# Substitutions in an antibody Fv directed at a sporulation protein

An arginine on a β-strand of the target, a sporulation protein, lay against the antibody's CDR-H3 loop in the starting model, held by a salt bridge and by hydrogen bonds from the loop's backbone. All structures and binding effects described here were predicted by computation, and none was measured.

Target sequence: MTESIAELLAGLQVQRVRAGTGLRLELSGSVTVLVDSDFRLLAAGGVEHFYPQLGTGVSGGLAVLTGSRLTGAAVSPAGGLELAFDSGRRLVVPPDTAEHPWQIIGPDGPLFTAEPGGYLTG

Starting Fv: VH: QVQLVQSGAEVKKPGASVKVSCKASGYTYTSATAHWVRQAPGQGLEWMGYIIVVTGEPKYNEKFRGKATMTSDTSASTAYMELSSLRSDDTAVYYCAREAMFSVSYGYWGQGTTVTVSS VL: DIVMTQSPSTLSASVGDRVTITCKASQDVGENLAWYQQKPGKAPKLLISDASTLQSGVPSRFSGSGSGTEFTLTISSLQPDDFATYFCQQQNDNTRTFGQGTKLEIK

Structure prediction before any mutation:
Amino acid sequence: MTESIAELLAGLQVQRVRAGTGLRLELSGSVTVLVDSDFRLLAAGGVEHFYPQLGTGVSGGLAVLTGSRLTGAAVSPAGGLELAFDSGRRLVVPPDTAEHPWQIIGPDGPLFTAEPGGYLTG
Amino acid sequence: QVQLVQSGAEVKKPGASVKVSCKASGYTYTSATAHWVRQAPGQGLEWMGYIIVVTGEPKYNEKFRGKATMTSDTSASTAYMELSSLRSDDTAVYYCAREAMFSVSYGYWGQGTTVTVSS
Amino acid sequence: DIVMTQSPSTLSASVGDRVTITCKASQDVGENLAWYQQKPGKAPKLLISDASTLQSGVPSRFSGSGSGTEFTLTISSLQPDDFATYFCQQQNDNTRTFGQGTKLEIK
């Protein structure tokens, strides 16, 4: 039921962006997206690359995500994540064979965890 | 499957205007932006601008500022482009395009709308 | 604007040939480069994104390489369906400039 990620996230607002050795998007509804591997922020004006293992701060397009609403989400067959925002920006987390690239945490605990190699657990 | 279906061909006189539509169907996720690209007869591809479909906020190539007006109707999943004060050198095929999943490259294209401007 | 220059403008080749099309950017675009195929009367079709990522449904005889300012599209063994015009496009900024195109013709 991977389409339920899109239903869970659609319309939620980014309330806070935190970054360091990973990315944390705190959304309305007590939902959090965690990203622990490399990711990209795509916009019509260019692509920003982020490498959390090198120490990522809240800068550039990440800073302006606060207040944006999610318009869509998708999981690729290989376990990558794309989040689309009403600003036209998209957050893309490629699949990772060695690490847990992303998780979605609900009010009652984890809802989706991307496993190395593209499996999802909840 | 995502499909972009554009409105039909138009023949216009100089000075007139034309409004081209681009309706997305099968759209479940991906980019919220719709791009417009033109191709004059025998010529290459030229980026005209984009619109953020959900907010209606456009960005134009400066060459087309004042010529093109981009709008959207989110409830109909449709983007529009209006060309005003048409001249013969506005004769072209106009494409709408949307970005592929996981990239900013145009993975989805409308079939194109031929606009012919002649006296 | 970032200027994209393709070479050659026209390429004649036979079925089975290996062909290479080059695209040069006037400034560094990283890997933000796409390749499109366009047949007469049809919309362009995305072949390669991010300089080298082959799109779903595109035959494996197509490949892309390069970064920065120089990029190549290679067709390892030309098929009849491959005779078309090819465009590169930089995606490093919001001007989204296309190359002028390379027409690949049957010899």

Numbering runs sequentially along each chain. Antibody residues are marked VH or VL, and unmarked residues, such as that arginine, Arg90, belong to the target. Each variant was built on and compared with the baseline, the best design up to that point.

1. VH Ala100Trp enlarged a CDR-H3 residue whose backbone hydrogen-bonded to Arg90. Predicted binding was far weaker, and the starting Fv remained the baseline. The variant could not be placed reliably on the target, perhaps because an indole ring did not fit there.

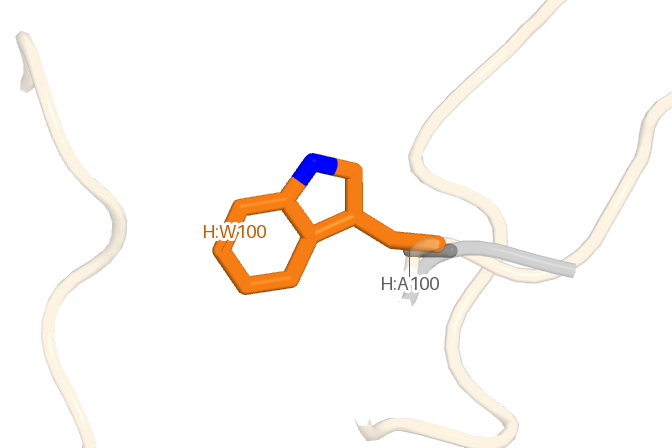
VH Ala100Trp is shown with the old side chain gray and the new one orange; target residues, blue in other close-ups, are too distant to appear. In every panel, a dashed line is a polar contact in that particular model; only those that persist from model to model count as bonds in the text.

2. VH Val104Leu/VL Asn94Glu changed a valine resting on Leu42 and Val47 and an asparagine touching Gly45. Computed binding went up, and the pair entered the baseline. The leucine also reached Gly46 and the glutamate Ala44, although a salt bridge between VL Asp50 and Arg40 was lost. Longer side chains probably covered this largely nonpolar patch better, but neither substitution could be credited alone.

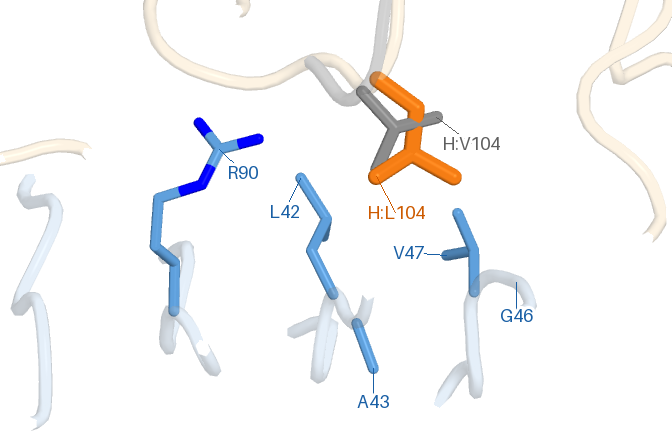
VH Val104Leu is shown with target Leu42, Ala43, Gly46, Val47 and Arg90.

3. In VH Ser103Asp/VL Asp93Pro, the original serine bonded through its backbone to Arg90, while the original aspartate only grazed Ala44 and Gly45. The result was a large predicted loss, and both were discarded. No dependable model of the complex emerged to explain it, though either a new charge in CDR-H3 or a proline in CDR-L3 might have disturbed its loop.

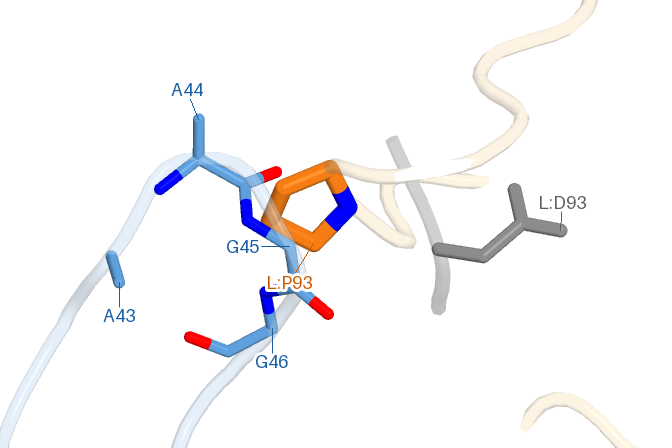
VL Asp93Pro is overlaid on the baseline pose beside target Ala43, Ala44, Gly45 and Gly46.

4. VH Tyr29Arg replaced a CDR-H1 ring lying against Ala73 and Ala74. It was expected to reduce affinity, so the tyrosine stayed. The arginine contacted Ala6 instead, leaving VH Thr30 to meet Ala73, Ala74 and Glu82. A flexible, charged chain seemed a poorer cover for these small residues than a flat ring.

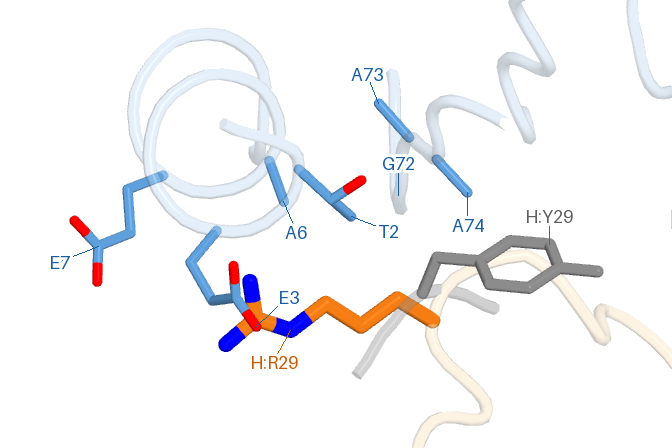
VH Tyr29Arg appears with target residues including Glu3, Ala6, Ala73 and Ala74.

5. VH Thr55Asn/VL Asp93Gln altered two peripheral residues, the first brushing Asp86 and the second Ala44 and Gly45. Predicted binding was stronger, and both were carried forward. The asparagine hydrogen-bonded to the backbone of Asp86, while the glutamine remained at the margin. The new bond was a plausible cause, although the removal of a VL charge could also have contributed.

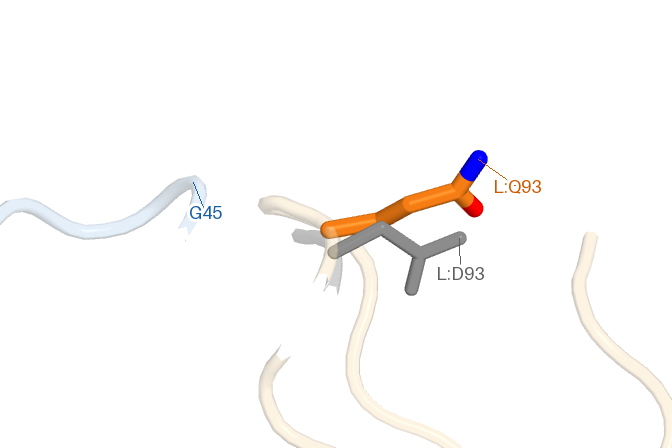
VL Asp93Gln is drawn beside target Gly45.

6. VH Ala32Pro changed a CDR-H1 residue that had no consistent contact with the target. The substitution was expected to enhance affinity and joined the baseline. The proline nestled against Ala84, Gly88 and Arg90, and its neighbours gained contacts too: VH Thr28 with Glu3, VH Tyr29 with Ala84 and VH Ser31 with Arg90. Because proline restricts backbone rotation, it may have steadied the loop as well as adding nonpolar surface.

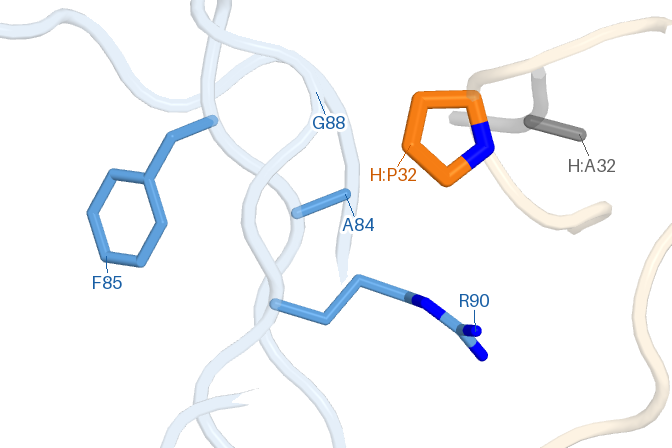
VH Ala32Pro is shown with target Ala84, Phe85, Gly88 and Arg90.

7. VH Tyr29Phe/VH Thr33Ser removed a hydroxyl and a methyl group, respectively. The tyrosine by now covered Gly72, Ala73, Ala74, Glu82 and Ala84 and hydrogen-bonded to Glu82, whereas the threonine just skimmed Gly88. Computed binding went down, and the baseline stood. The phenylalanine retained only Gly72, the serine made no lasting contact, and nearby CDR-H1 contacts lapsed. The hydroxyl may have anchored the ring, though its effect was not isolated.

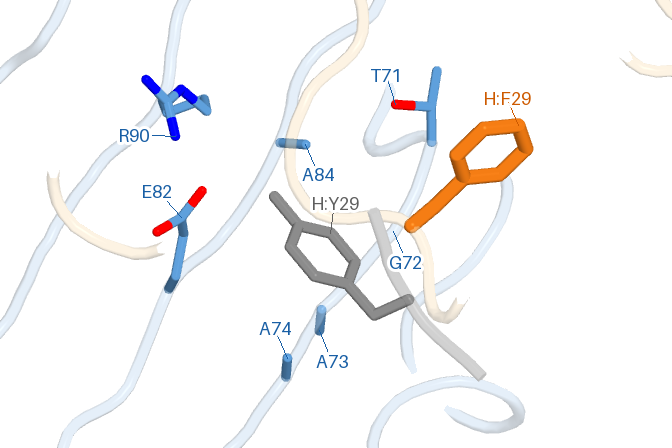
VH Tyr29Phe appears with target residues including Gly72, Ala73, Ala74, Glu82 and Ala84.

8. VH Ser103Glu/VL Glu94Tyr replaced the serine whose backbone bonded to Arg90 and a glutamate touching Ala44. The pair was predicted to weaken binding greatly and was dropped. Both interactions survived, and only the contact of VH Thr28 with Glu3 disappeared, so the contacts explained little. Together with variant 3, this suggested that VH position 103 tolerated acids poorly despite the nearby arginine, although each variant carried a second substitution.

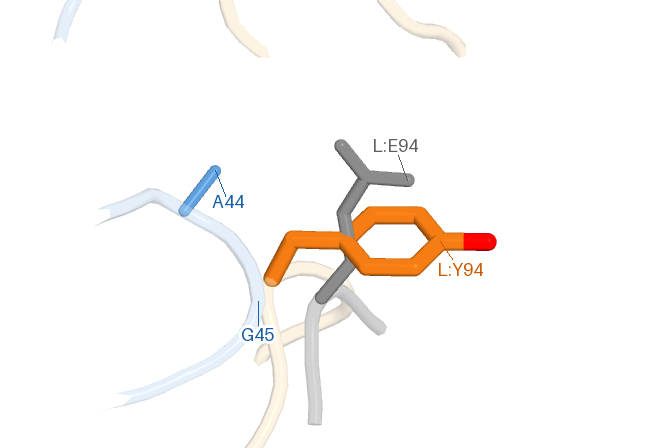
VL Glu94Tyr is drawn with target Ala44 and Gly45.

9. VH Tyr29Ser/VH Met101Leu changed two residues sharing one surface: the tyrosine over Gly72 to Ala74, Glu82 and Ala84, and the methionine along Ala74, Val75, Ser76 and Glu82. Computed binding fell sharply, and neither was kept. The serine scarcely reached the target, and the leucine held only Glu82. New contacts from VH Thr30 apparently could not make up for the lost coverage.

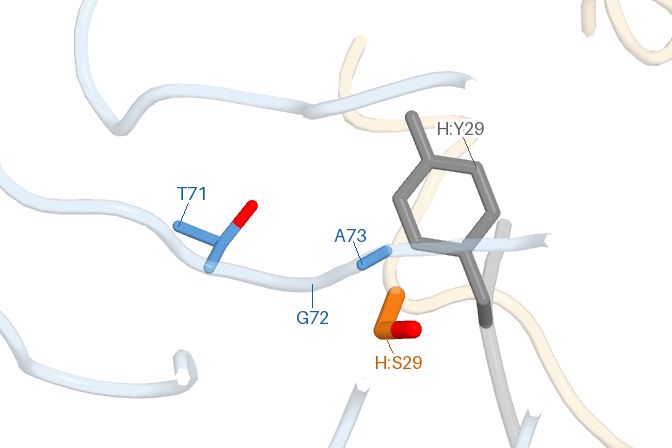
VH Tyr29Ser is shown near target Thr71, Gly72 and Ala73, with the baseline antibody overlaid on the new pose.

10. VH Tyr29Leu/VL Asp50Gly exchanged the same tyrosine, along with an aspartate in glancing contact with Arg40. Predicted binding was weaker, leaving the baseline unchanged. Neither new residue engaged the target steadily, and several CDR-H1 contacts were lost, although VH Thr30 picked up Ala73 and Glu82. Hydrophobic character alone seemed insufficient to replace the tyrosine, but the glycine may have shared the blame.

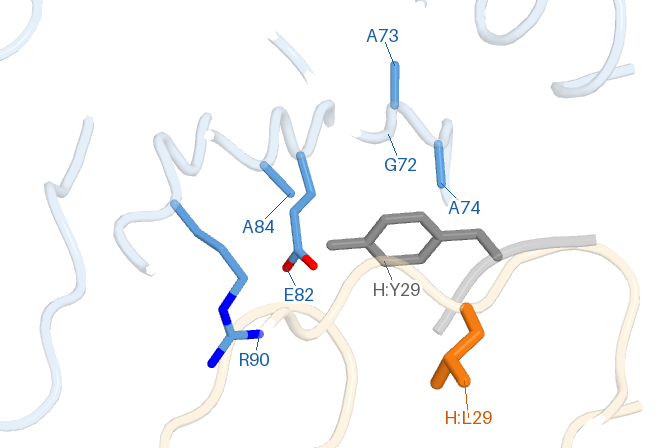
VH Tyr29Leu appears with target Gly72, Ala73, Ala74, Glu82, Ala84 and Arg90.

11. VH Pro32Asn/VH Phe102Ser put polar residues in place of the proline against Ala84, Gly88 and Arg90 and a ring seated among Ser76, Gly80, Leu81, Glu82 and Val92. A predicted loss followed, and the variant was set aside. The asparagine hydrogen-bonded to Thr71 and the Phe85 backbone, while the serine bonded to Arg40 and Glu82 but packed only against Val92. These bonds probably did not repay the lost packing, since polar groups must shed water to form them.

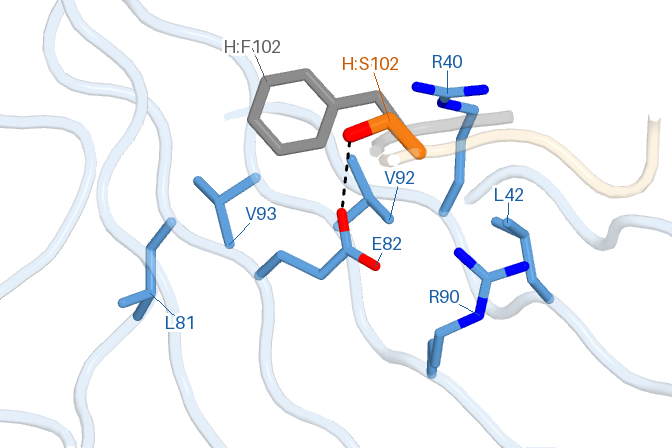
VH Phe102Ser is shown with target residues including Arg40, Leu81, Glu82 and Val92.

12. VH Tyr50Ala/VH Phe102Tyr removed a ring touching Ala44 and added a hydroxyl to the ring between Ser76 and Val92. The combination was expected to reduce affinity and was not adopted. The alanine lost touch with the target. The new tyrosine hydrogen-bonded to Ser76 and the Gly80 backbone and reached Pro95, but gave up Leu81. Either the missing ring or the altered packing could have been responsible.

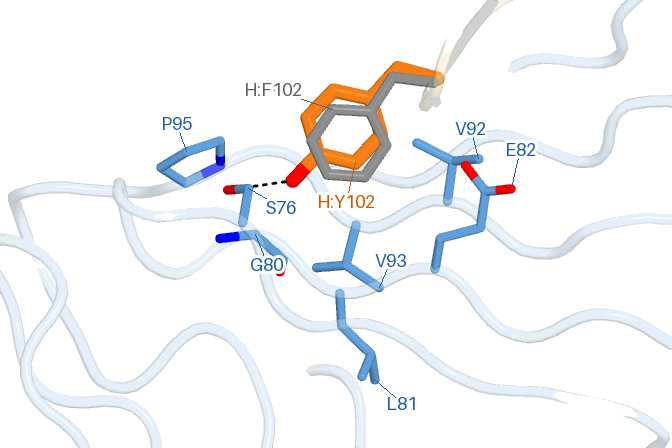
VH Phe102Tyr is drawn with target residues including Ser76, Gly80, Leu81, Val92 and Pro95.

13. VH Tyr50Phe took only the hydroxyl from the ring beside Ala44. Computed binding was essentially unchanged, and the baseline kept its tyrosine. The phenylalanine still leaned on Ala44, implying that this contact did not need the hydroxyl.

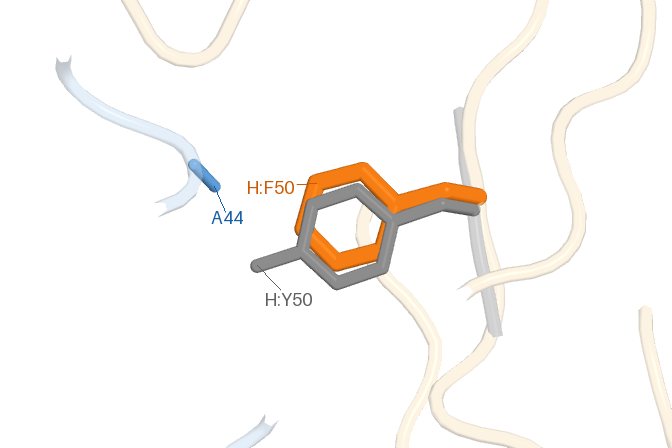
VH Tyr50Phe appears beside target Ala44.

14. VH Phe102Thr placed a small, branched side chain where the ring had met Ser76, Gly80, Leu81, Glu82 and Val92. It was predicted to weaken binding, and the phenylalanine was retained. The threonine's backbone bonded to Glu82 and Arg40, but of the packing partners only Val92 remained. This single substitution supported the inference from variant 11 that the ring's packing was worth more than added hydrogen bonding.

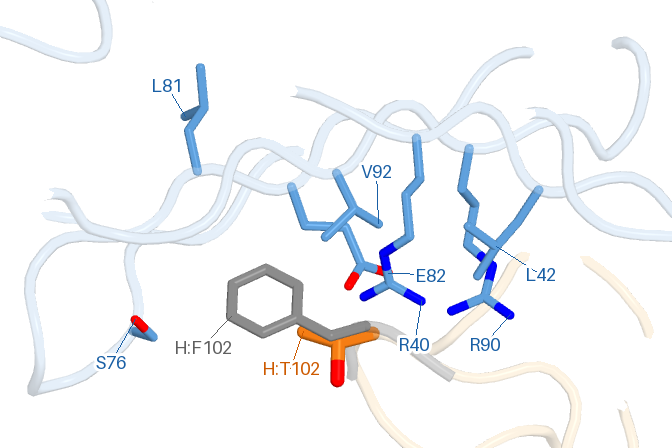
VH Phe102Thr is shown with target residues including Arg40, Ser76, Leu81, Glu82 and Val92.

15. VH Glu99Asp/VL Arg96Trp shortened the acid paired with Arg90 and replaced an arginine hydrogen-bonded to the Ala44 backbone. Predicted binding was much weaker, and the baseline held. The aspartate preserved the salt bridge, whereas the tryptophan lay against Ala44 without a hydrogen bond, and VL Glu94 lost its contact there. This pointed tentatively to the VL substitution, though the shorter acid might also have strained CDR-H3.

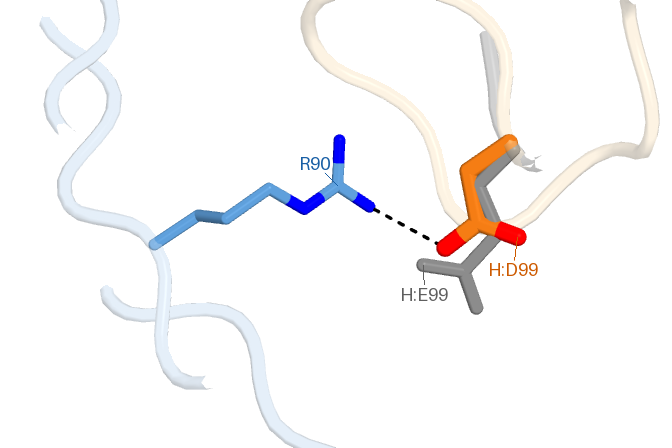
VH Glu99Asp is drawn with target Arg90.

16. VH Asn55Arg/VH Leu104Trp enlarged the asparagine bonded to the Asp86 backbone and the leucine over Leu42, Gly46 and Val47. The predicted loss was large, and neither was retained. The arginine added a salt bridge with Asp86 and the tryptophan reached Ala43, but CDR-H1 lost contacts with Glu3, Ala73 and Arg90. The extra bulk may have shifted the antibody, so that local gains came at the expense of the overall fit.

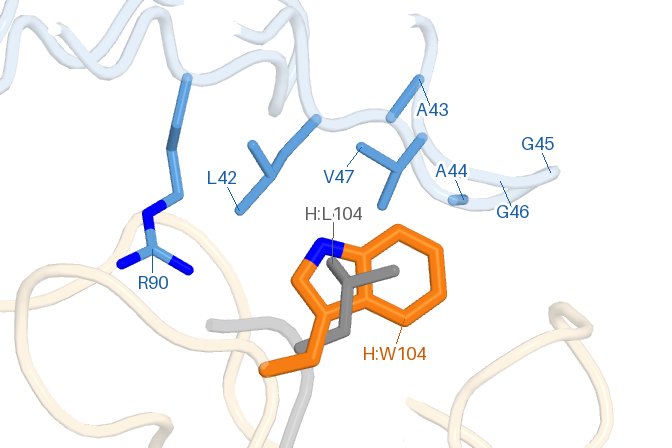
VH Leu104Trp appears with target Leu42 through Val47 and Arg90.

The best design overall was variant 6, which carried VH Ala32Pro/Thr55Asn/Val104Leu and VL Asp93Gln/Asn94Glu. Its predicted binding was far stronger than that of the starting Fv, and its interface was modelled with confidence.

Final Fv: VH: QVQLVQSGAEVKKPGASVKVSCKASGYTYTSPTAHWVRQAPGQGLEWMGYIIVVNGEPKYNEKFRGKATMTSDTSASTAYMELSSLRSDDTAVYYCAREAMFSLSYGYWGQGTTVTVSS VL: DIVMTQSPSTLSASVGDRVTITCKASQDVGENLAWYQQKPGKAPKLLISDASTLQSGVPSRFSGSGSGTEFTLTISSLQPDDFATYFCQQQNQETRTFGQGTKLEIK

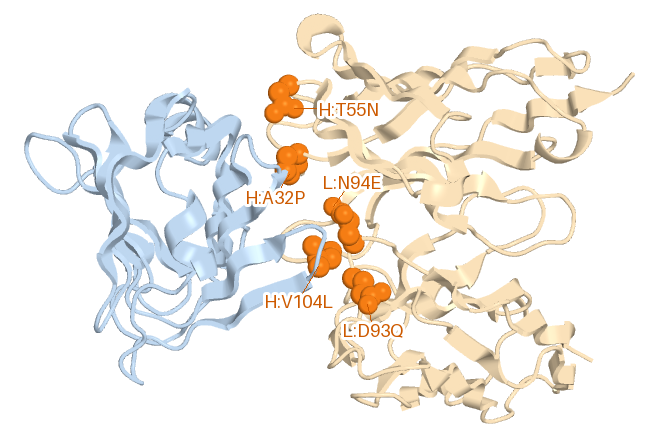
The whole final complex is shown with the target pale blue, the antibody pale orange and the side chains that differ from the start as orange spheres.

Against this target, the predictions favored a CDR-H3 fitted closely around Arg90, with VH Glu99 supplying the salt bridge and small, uncharged residues at VH positions 100 and 103 bonding through their backbones. The surrounding strands were best covered by nonpolar side chains: VH Met101 along Ala74 to Ser76, the VH Phe102 ring by Leu81 and Val92, and the medium-sized VH Leu104 over Leu42 and Val47. In CDR-H1, single substitutions supported VH Tyr29 and VH Pro32. Paired substitutions gave less direct support to VH Asn55 and VL Arg96, which hydrogen-bonded to the target's backbone, and to VL Gln93 and VL Glu94. Either tyrosine or phenylalanine served at VH position 50.

The predictions disfavored replacing VH Tyr29, shrinking VH Phe102 and placing tryptophan at VH position 100. With less certainty about the individual substitutions, they also argued against acids at VH position 103 and tryptophan at VH position 104 or VL position 96. New hydrogen bonds and salt bridges generally brought no predicted gain when existing packing was lost alongside them.